Biochemist: The site on this DUF1905 domain-containing protein from Saprospiraceae mixes aromatic and aliphatic side chains with many lysines and arginines. How does a 64-residue minibinder cover greasy surface amid so much positive charge?

Target sequence: MEFTAKLENFNTKLWTWHIKVPNPIAKYFLDQGDKRVICMLNETAAVQCAIMPAGDGVFFININKKLRDQLKLKEGSKVNVTLEKDKSEYGLPFPEELKELLDQDAAGNKWFHALPPGKQRNIIYYVGQMKNPDLRIHRGMVFLEHLKRNKGKLNFREILDDFQKKT

Starting binder: RLSFESLKLFAVMRADEPADDDYDEEILDLMDEIGDYDEFAAAFREFAERIGNDDALEILEEYQ

Predicted starting complex, target first:
């Protein structure tokens, strides 16, 4: 599914830079249950993302700062957009260090995958924020040990203590 | 008060089980777009109020 769009801002307290998705295209994906897509901009940059409702029959895709900077986009910039279904397991890039931790830890792996997919994506993102592989391993280990200790439940006060003791 | 890294950890944890993938994307947007502690905390508080997450609001108040 292909279209052109302009980079816009909602001008809300939530500073969301986005492109609108034409309703026929948005409904094509959403009516099949495919909220998650691969969005290719200008035939050169792709991002895994979600088609989001604006609440008034308008649909949009957020364009994050990294992608805006990479393509030098600013308000009113025109982009060529290609959307296709995201068939990937998690819907975002998965850190190799977290993959290795899950492979080595069957119990941790079980509890991680028992989490709702959105929680999985948030943890994957949080681990992947670290550019240093040792810090990615550290974050991944703390989460997996926490999940095993708490039988899949996330407890902020407890995990905060775990990070502070090891950091 | 929480460090900025702990505030981000808290946002990732969400202290609540939202049923909607839209909340996941909003949390990632916060992480990507806001580099200021006070702005981040305010945005996350508005999020927690909108979804009715009283536990998150209590924790934010406790660690001020």
């Amino acid at each position: 599914m292909e279209f052109t769009a302009k980079l816009e801002n909602f001008n809300t307290k939530l500073w969301t830079w986005h492109i609108k998705v034409p309703n026929p295209i948005a409904k094509y994906f959403l009516d099949q249950g495919d909220k998650r897509v691969i969005c290719m901009l200008n035939e050169t940059a792709a991002v895994q993302c979600a088609i989001m409702p604006a609440g008034d029959g308008v649909f949009f895709i957020n364009i994050n700062k990294k992608l805006r900077d990479q393509l030098k986009l600013k308000e009113g910039s025109k982009v060529n957009v290609t959307l296709e279904k995201d068939k990937s397991e998690y819907g975002l890039p998965f850190p190799e260090e977290l993959k290795e931790l899950l492979d080595q830890d069957a119990a941790g792996n079980k509890w991680f995958h028992a989490l709702p997919p959105g929680k999985q994506r948030n943890i994957i993102y949080y681990v992947g924020q670290m550019k240093n592989p040792d810090l990615r391993i550290h974050r991944g280990m703390v989460f997996l040990e926490h999940l095993k200790r708490n039988k899949g439940k996330l407890n902020f006060r407890e995990i905060l203590d775990d990070f502070q003791k090891k950091t | 008060r929480l460090s900025f890294e702990s505030l981000k950890l808290f946002a990732v944890m969400r202290a609540d089980e939202p049923a909607d993938d839209d909340y996941d994307e909003e949390i990632l947007d916060l992480m990507d777009e806001i580099g200021d502690y006070d702005e981040f905390a305010a945005a996350f508080r508005e999020f927690a109020e909108r979804i009715g997450n009283d536990d998150a609001l209590e924790i934010l108040e406790e660690y001020q």

Structural biologist: It starts with hydrophobic residues on helix 1 facing the aromatics, and acids on helix 2 facing the charges. Every complex here is a model, and every binding outcome a prediction rather than a measurement.

Biochemist: Take the binder mutant L2E/L9A/L30E. What do those leucines touch?

Structural biologist: Loop residue Leu2 meets target Phe156, and Leu9 on helix 1 sits among target Tyr126, Phe143, Phe156 and Phe163. Leu30 on helix 2 has no regular partner. Predicted affinity falls steeply, and no reliable binding mode emerges. Lost hydrophobic packing is plausible, though the substitutions cannot be separated.

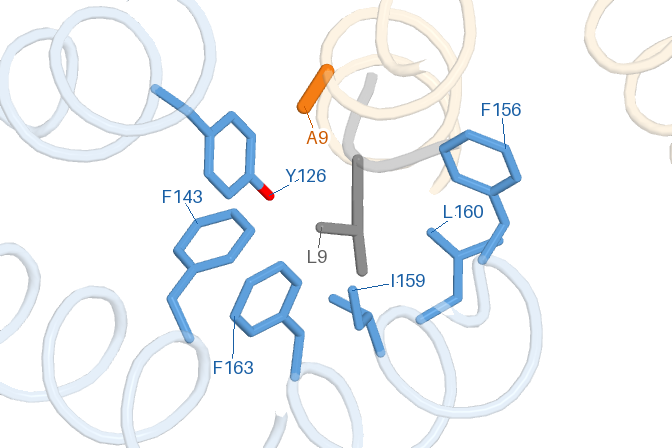
L9A near target Tyr126, Phe143 and Phe156, with the old side chain gray, the new one orange and target residues blue. Throughout, dashed lines are the polar contacts of just the one model drawn; the discussion ignores those that don't recur across predictions.

Biochemist: What about L9R alone?

Structural biologist: It replaces that same leucine among the aromatic rings and is predicted to be very harmful. The complex becomes uncertain, probably because burying a charge there is costly.

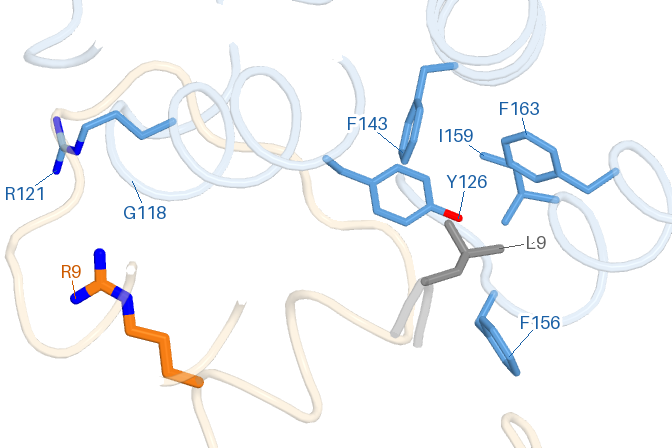
L9R laid onto the earlier pose, near target Tyr126, Phe143 and Phe156.

Biochemist: And I27S/I34W/Y63W?

Structural biologist: Ile27 on helix 2 and loop residue Ile34 make no lasting target contact, while Tyr63 on helix 4 rests against target Leu160. Computed binding goes down sharply, leaving no dependable pose. The binder's own packing may suffer, but the contacts cannot establish that.

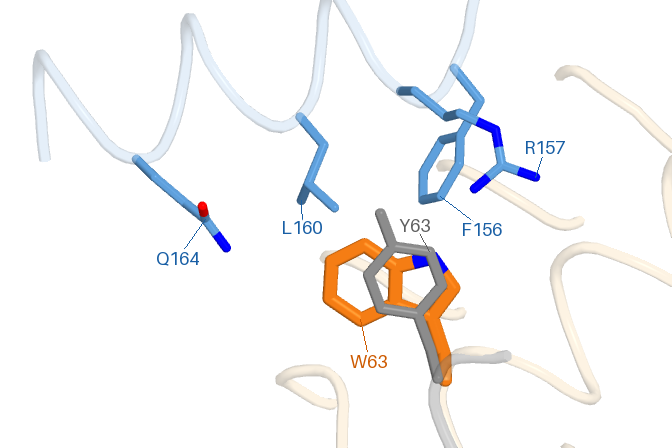
Y63W laid onto the earlier pose, near target Phe156, Arg157 and Leu160.

Biochemist: How does D32V fare?

Structural biologist: Asp32 on helix 2 hydrogen-bonds to target Tyr125. Predicted affinity falls a long way, and the binder has no convincing placement. Valine's side chain cannot make that bond and suits helices poorly, and either could matter.

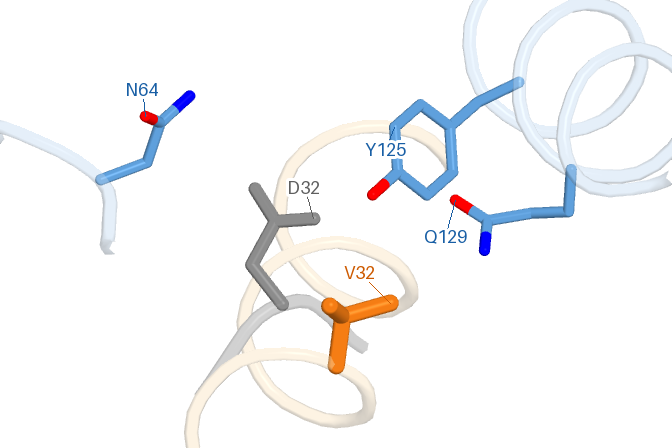
D32V laid onto the earlier pose, near target Asn64 and Tyr125.

Biochemist: What happens with L9Y/V12A/D29L?

Structural biologist: Leu9 occupies the aromatic cluster, Val12 on the same helix meets target Asn122 and Tyr126, and Asp29 on helix 2 grazes target Asn62. The set is predicted to be severely harmful, with no trustworthy complex. Tyrosine might crowd the cluster while alanine leaves a gap.

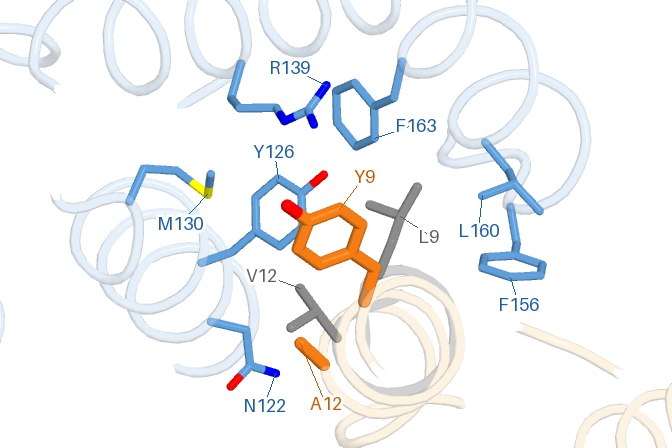
L9Y/V12A near target Asn122, Tyr126 and Phe156.

Biochemist: And A43M, on helix 3?

Structural biologist: Ala43 has no consistent target contact in this design. Computed binding goes far down, and the docking is unresolved. Contacts don't explain it, though methionine may be too bulky there.

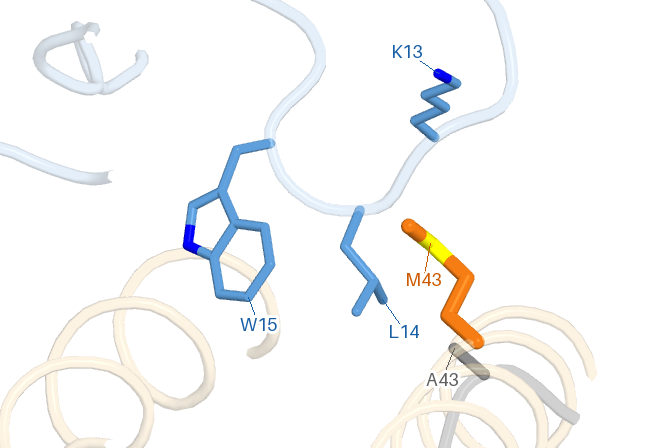
A43M near target Lys13, Leu14 and Trp15.

Biochemist: What does the charge reversal E62K do?

Structural biologist: Glu62 on helix 4 forms a salt bridge with target Arg157. Predicted affinity falls. Lysine finds no regular partner, presumably because attraction has become repulsion.

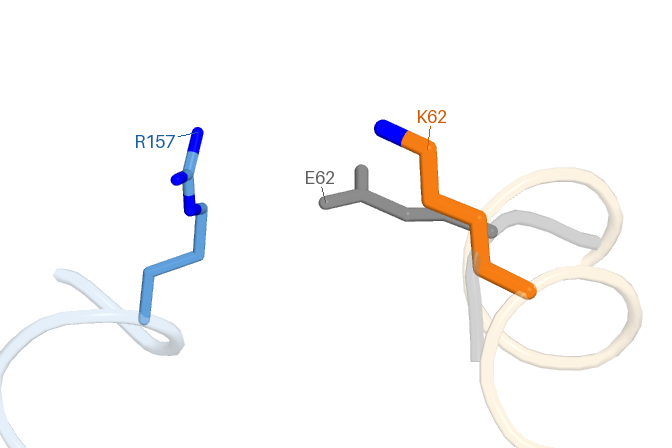
E62K near target Arg157.

Biochemist: How about G35E?

Structural biologist: Gly35 lies in a binder loop with no sustained target contact. Predicted affinity rises greatly, making this the best design so far. Glu35 has no partner either, but helix 1 adjusts: binder Glu5 and Lys8 engage target Tyr126, while Val12 leaves that ring and replaces Met13 in backbone hydrogen bonding to target Lys119. A stiffer loop or added negative charge might help indirectly.

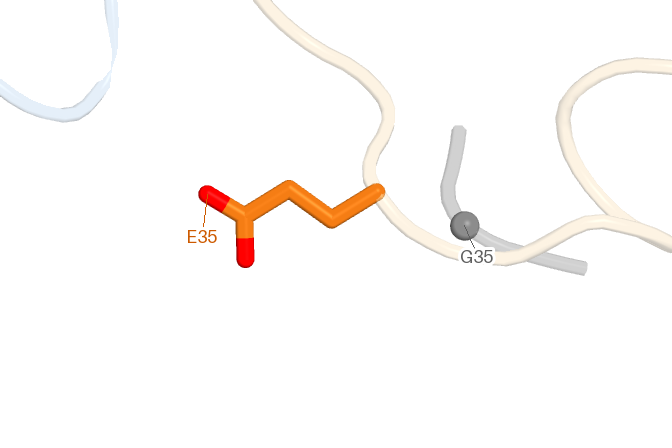
G35E, with no target residue close enough to draw.

Biochemist: With Glu35 carried forward, what does F10Y do?

Structural biologist: Phe10 on helix 1 leans on target Phe156. Adding the hydroxyl is predicted to be strongly harmful. Tyrosine keeps that contact, and nearby binder residues gain others, including Ala15 with target Leu154, but binder Tyr63 leaves target Leu160. These shifts hardly explain so large a drop.

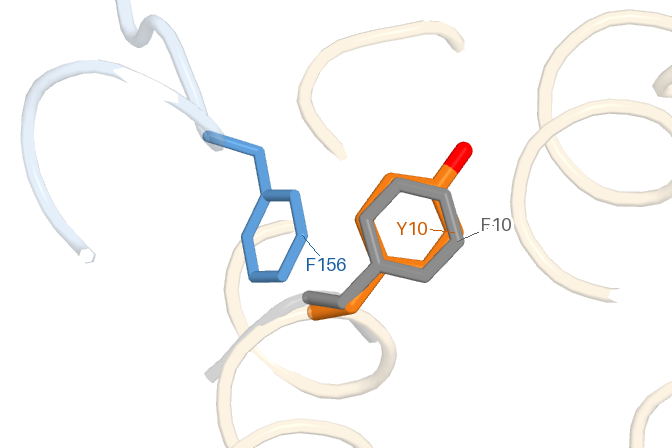
F10Y near target Phe156.

Biochemist: And E5N/R14K/D24W?

Structural biologist: Glu5 on helix 1 pairs with target Arg139 and has a backbone hydrogen bond to Tyr126. Loop residue Arg14 sits near the target's like-charged Lys119. Asp24 on helix 2 forms a salt bridge with that lysine and also meets target Gly118 and Asn122. Computed binding goes down heavily. Asn5 only brushes Tyr126, Trp24 only brushes Asn122, and Lys14 lacks a partner. Losing the acidic anchors is the likeliest cause.

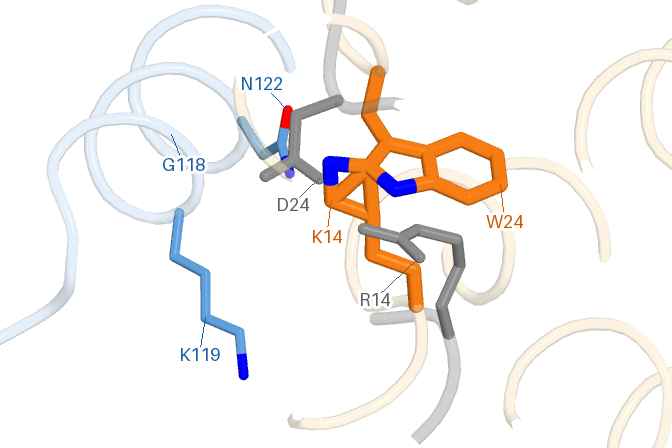
D24W/R14K near target Gly118, Lys119 and Asn122.

Biochemist: What about F10Q/D21F/D22A?

Structural biologist: Phe10 touches target Phe156. On helix 2, Asp21 skims target Gly118, and Asp22 pairs with target Lys35 while lying against Met52 and Pro53. Predicted affinity falls drastically, with no credible arrangement of the complex. Removing an aromatic contact and a salt bridge could both contribute.

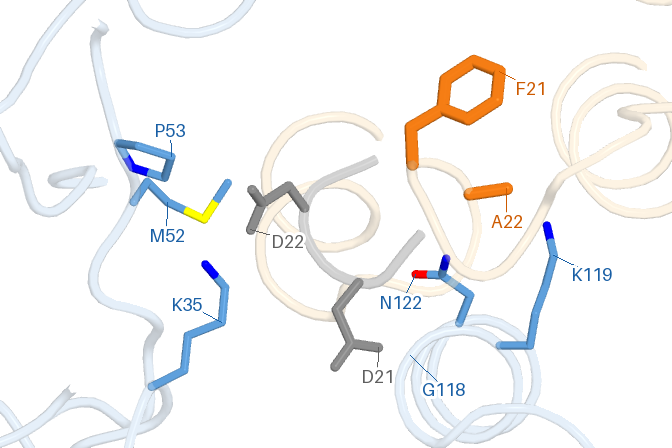
D22A/D21F laid onto the earlier pose, near target Lys35, Met52 and Gly118.

Biochemist: How does E5A/M13E/A43D come out?

Structural biologist: Glu5 pairs with target Arg139, and Ala43 now touches target Leu14. Met13 on helix 1 reaches a target pocket that includes Phe143, Leu154, Phe156 and Ile159. This mutant is predicted to be highly harmful, and its placement is uncertain. A carboxylate in that greasy pocket is one suspect among the changes.

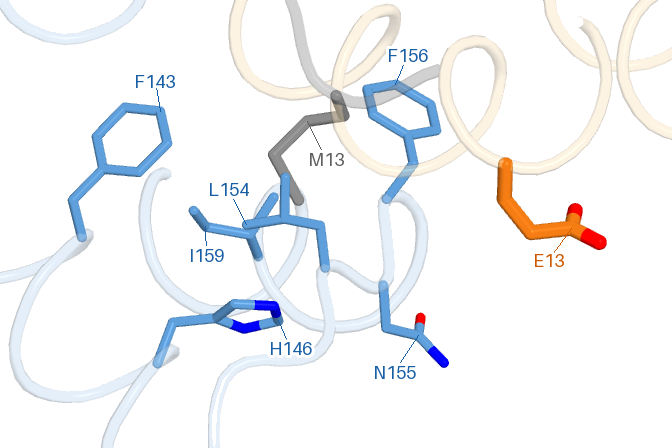
M13E laid onto the earlier pose, near target Phe143, Leu154 and Phe156.

Biochemist: And S6D/F10Y/M13I?

Structural biologist: All lie on helix 1: Ser6 lightly touches target Phe156 and Leu160, Phe10 meets Phe156, and Met13 fills that pocket. Computed binding goes up, so this becomes the best design so far. Asp6 settles against Leu160, Tyr10 keeps Phe156, and Ile13 contacts target Phe143, Leu154 and Phe156. Binder Val12 gains target Ile123 and Tyr126, although Tyr63 loses Leu160. Since F10Y alone is predicted to be very harmful, its companions apparently compensate, perhaps by reseating the helix.

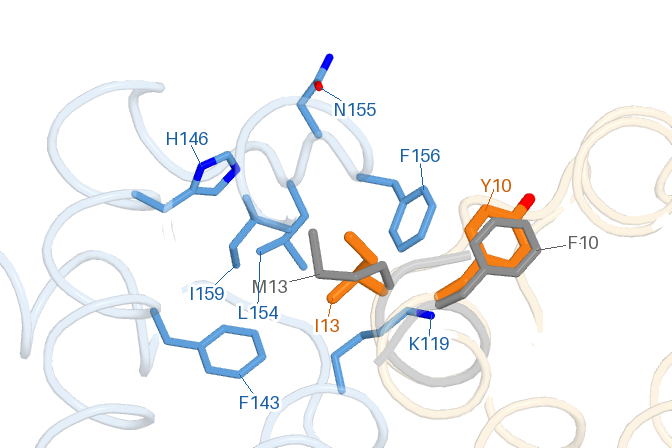
M13I/F10Y near target Phe143, Leu154 and Phe156.

Biochemist: Keeping those substitutions, what does V12L/D21E/E33D give?

Structural biologist: Val12 nestles against target Asn122, Ile123 and Tyr126, with a backbone hydrogen bond to Lys119. Asp21 grazes target Pro116. Glu33 on helix 2 bonds to the target's Lys65 backbone and pairs with Arg68. Predicted affinity falls sharply. Asp33 preserves those links, and Glu21 brushes target Lys35. Leu12 trades Ile123 for Tyr125, and binder Glu5 and Lys8 lose their Tyr126 contacts, suggesting a displaced helix 1.

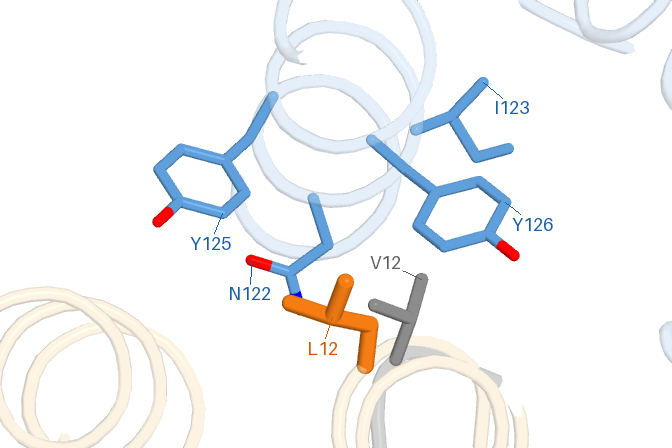
V12L near target Asn122, Ile123, Tyr125 and Tyr126.

Biochemist: And V12L by itself?

Structural biologist: Starting from the same valine contacts, computed binding again goes far down. Leucine makes the same trade, Glu5 and Lys8 lose the same contacts, and binder Leu9 leaves target Phe143. This substitution is enough to cause a large predicted loss, probably because leucine overfills the space.

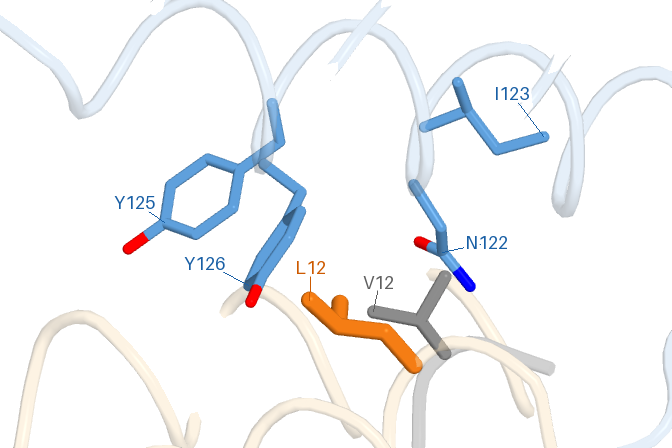
V12L alone near target Asn122, Ile123, Tyr125 and Tyr126.

Biochemist: What about D21E/D32Q/Y63L?

Structural biologist: Asp21 has only a glancing contact with target Pro116, as Tyr63 does with target Phe156 and Arg157. Asp32 now hydrogen-bonds to target Asn64 and Tyr125. The combination is predicted to be very harmful and yields no reliable pose. Asp32 seems to have the most to lose, but this mutant cannot assign blame.

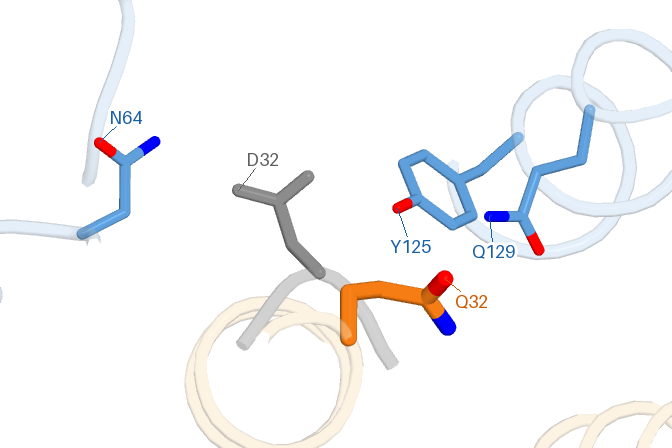
D32Q laid onto the earlier pose, near target Asn64 and Tyr125.

Biochemist: What does D32Q do alone?

Structural biologist: It replaces just the aspartate linking target Asn64 and Tyr125, and predicted affinity falls steeply. Glutamine still lies against Tyr125 but makes neither hydrogen bond, and binder Asp22, Asp24 and Asp29 lose some packing. Together with D32V, this suggests that a short carboxylate positions helix 2.

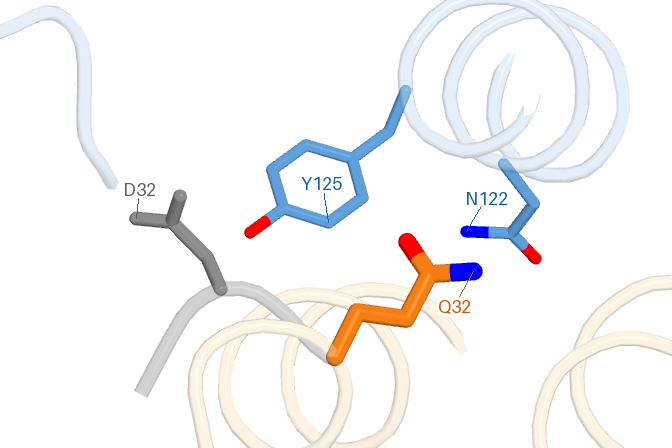
D32Q near target Asn122 and Tyr125, with the old binder laid onto the new pose.

Biochemist: And E5D?

Structural biologist: Glu5 has its salt bridge with target Arg139 and backbone hydrogen bond to Tyr126. Shortening it is predicted to be harmless but brings no clear gain, so glutamate stays. Asp5 keeps both interactions, suggesting that either acid can reach.

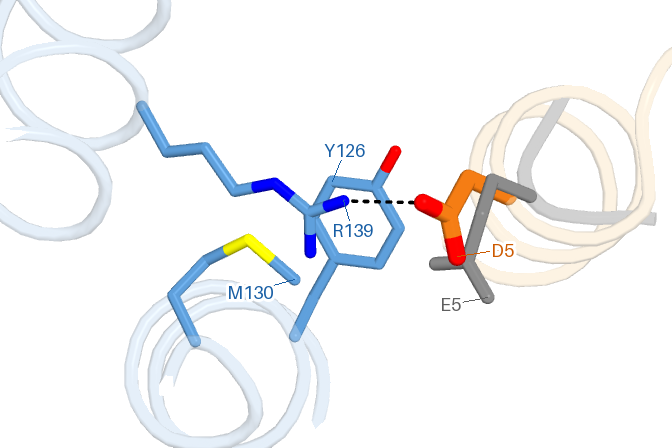
E5D near target Tyr126, Met130 and Arg139.

Biochemist: Which design is best overall?

Structural biologist: The one carrying S6D/F10Y/M13I/G35E. Its predicted affinity is far above the starting binder's, and its interface is modeled with confidence.

Final binder: RLSFEDLKLYAVIRADEPADDDYDEEILDLMDEIEDYDEFAAAFREFAERIGNDDALEILEEYQ

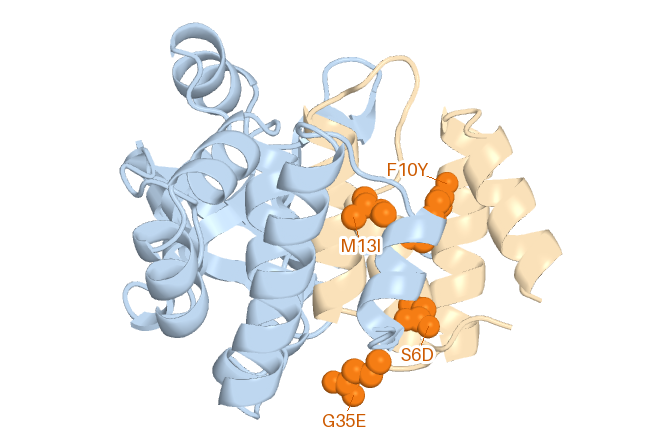
The final complex, with the target pale blue, the binder pale orange and side chains that differ from the start as orange spheres.

Biochemist: So what does this target want from a binder?

Structural biologist: The predictions favor closely fitted hydrophobic side chains on helix 1: Leu9 in the target's aromatic cluster, valine rather than leucine at position 12, and a nonpolar residue at 13 against target Phe143, Leu154 and Phe156. An aromatic ring at 10 also meets Phe156, but Tyr10 is favored only in company with Asp6 and Ile13.

Around that core, they favor acids. Binder Glu5, Asp22, Asp24, Glu33 and Glu62 pair with target Arg139, Lys35, Lys119, Arg68 and Arg157 respectively, and binder Glu25 with target Arg36 and Arg121. Position 5 accepts either acid, while position 32 prefers aspartate for target Asn64 and Tyr125. Glutamate at loop position 35 is strongly favored despite having no direct partner.

They argue against charge in the hydrophobic core, extra bulk at binder positions 12 and 43, and removing or reversing the paired acids.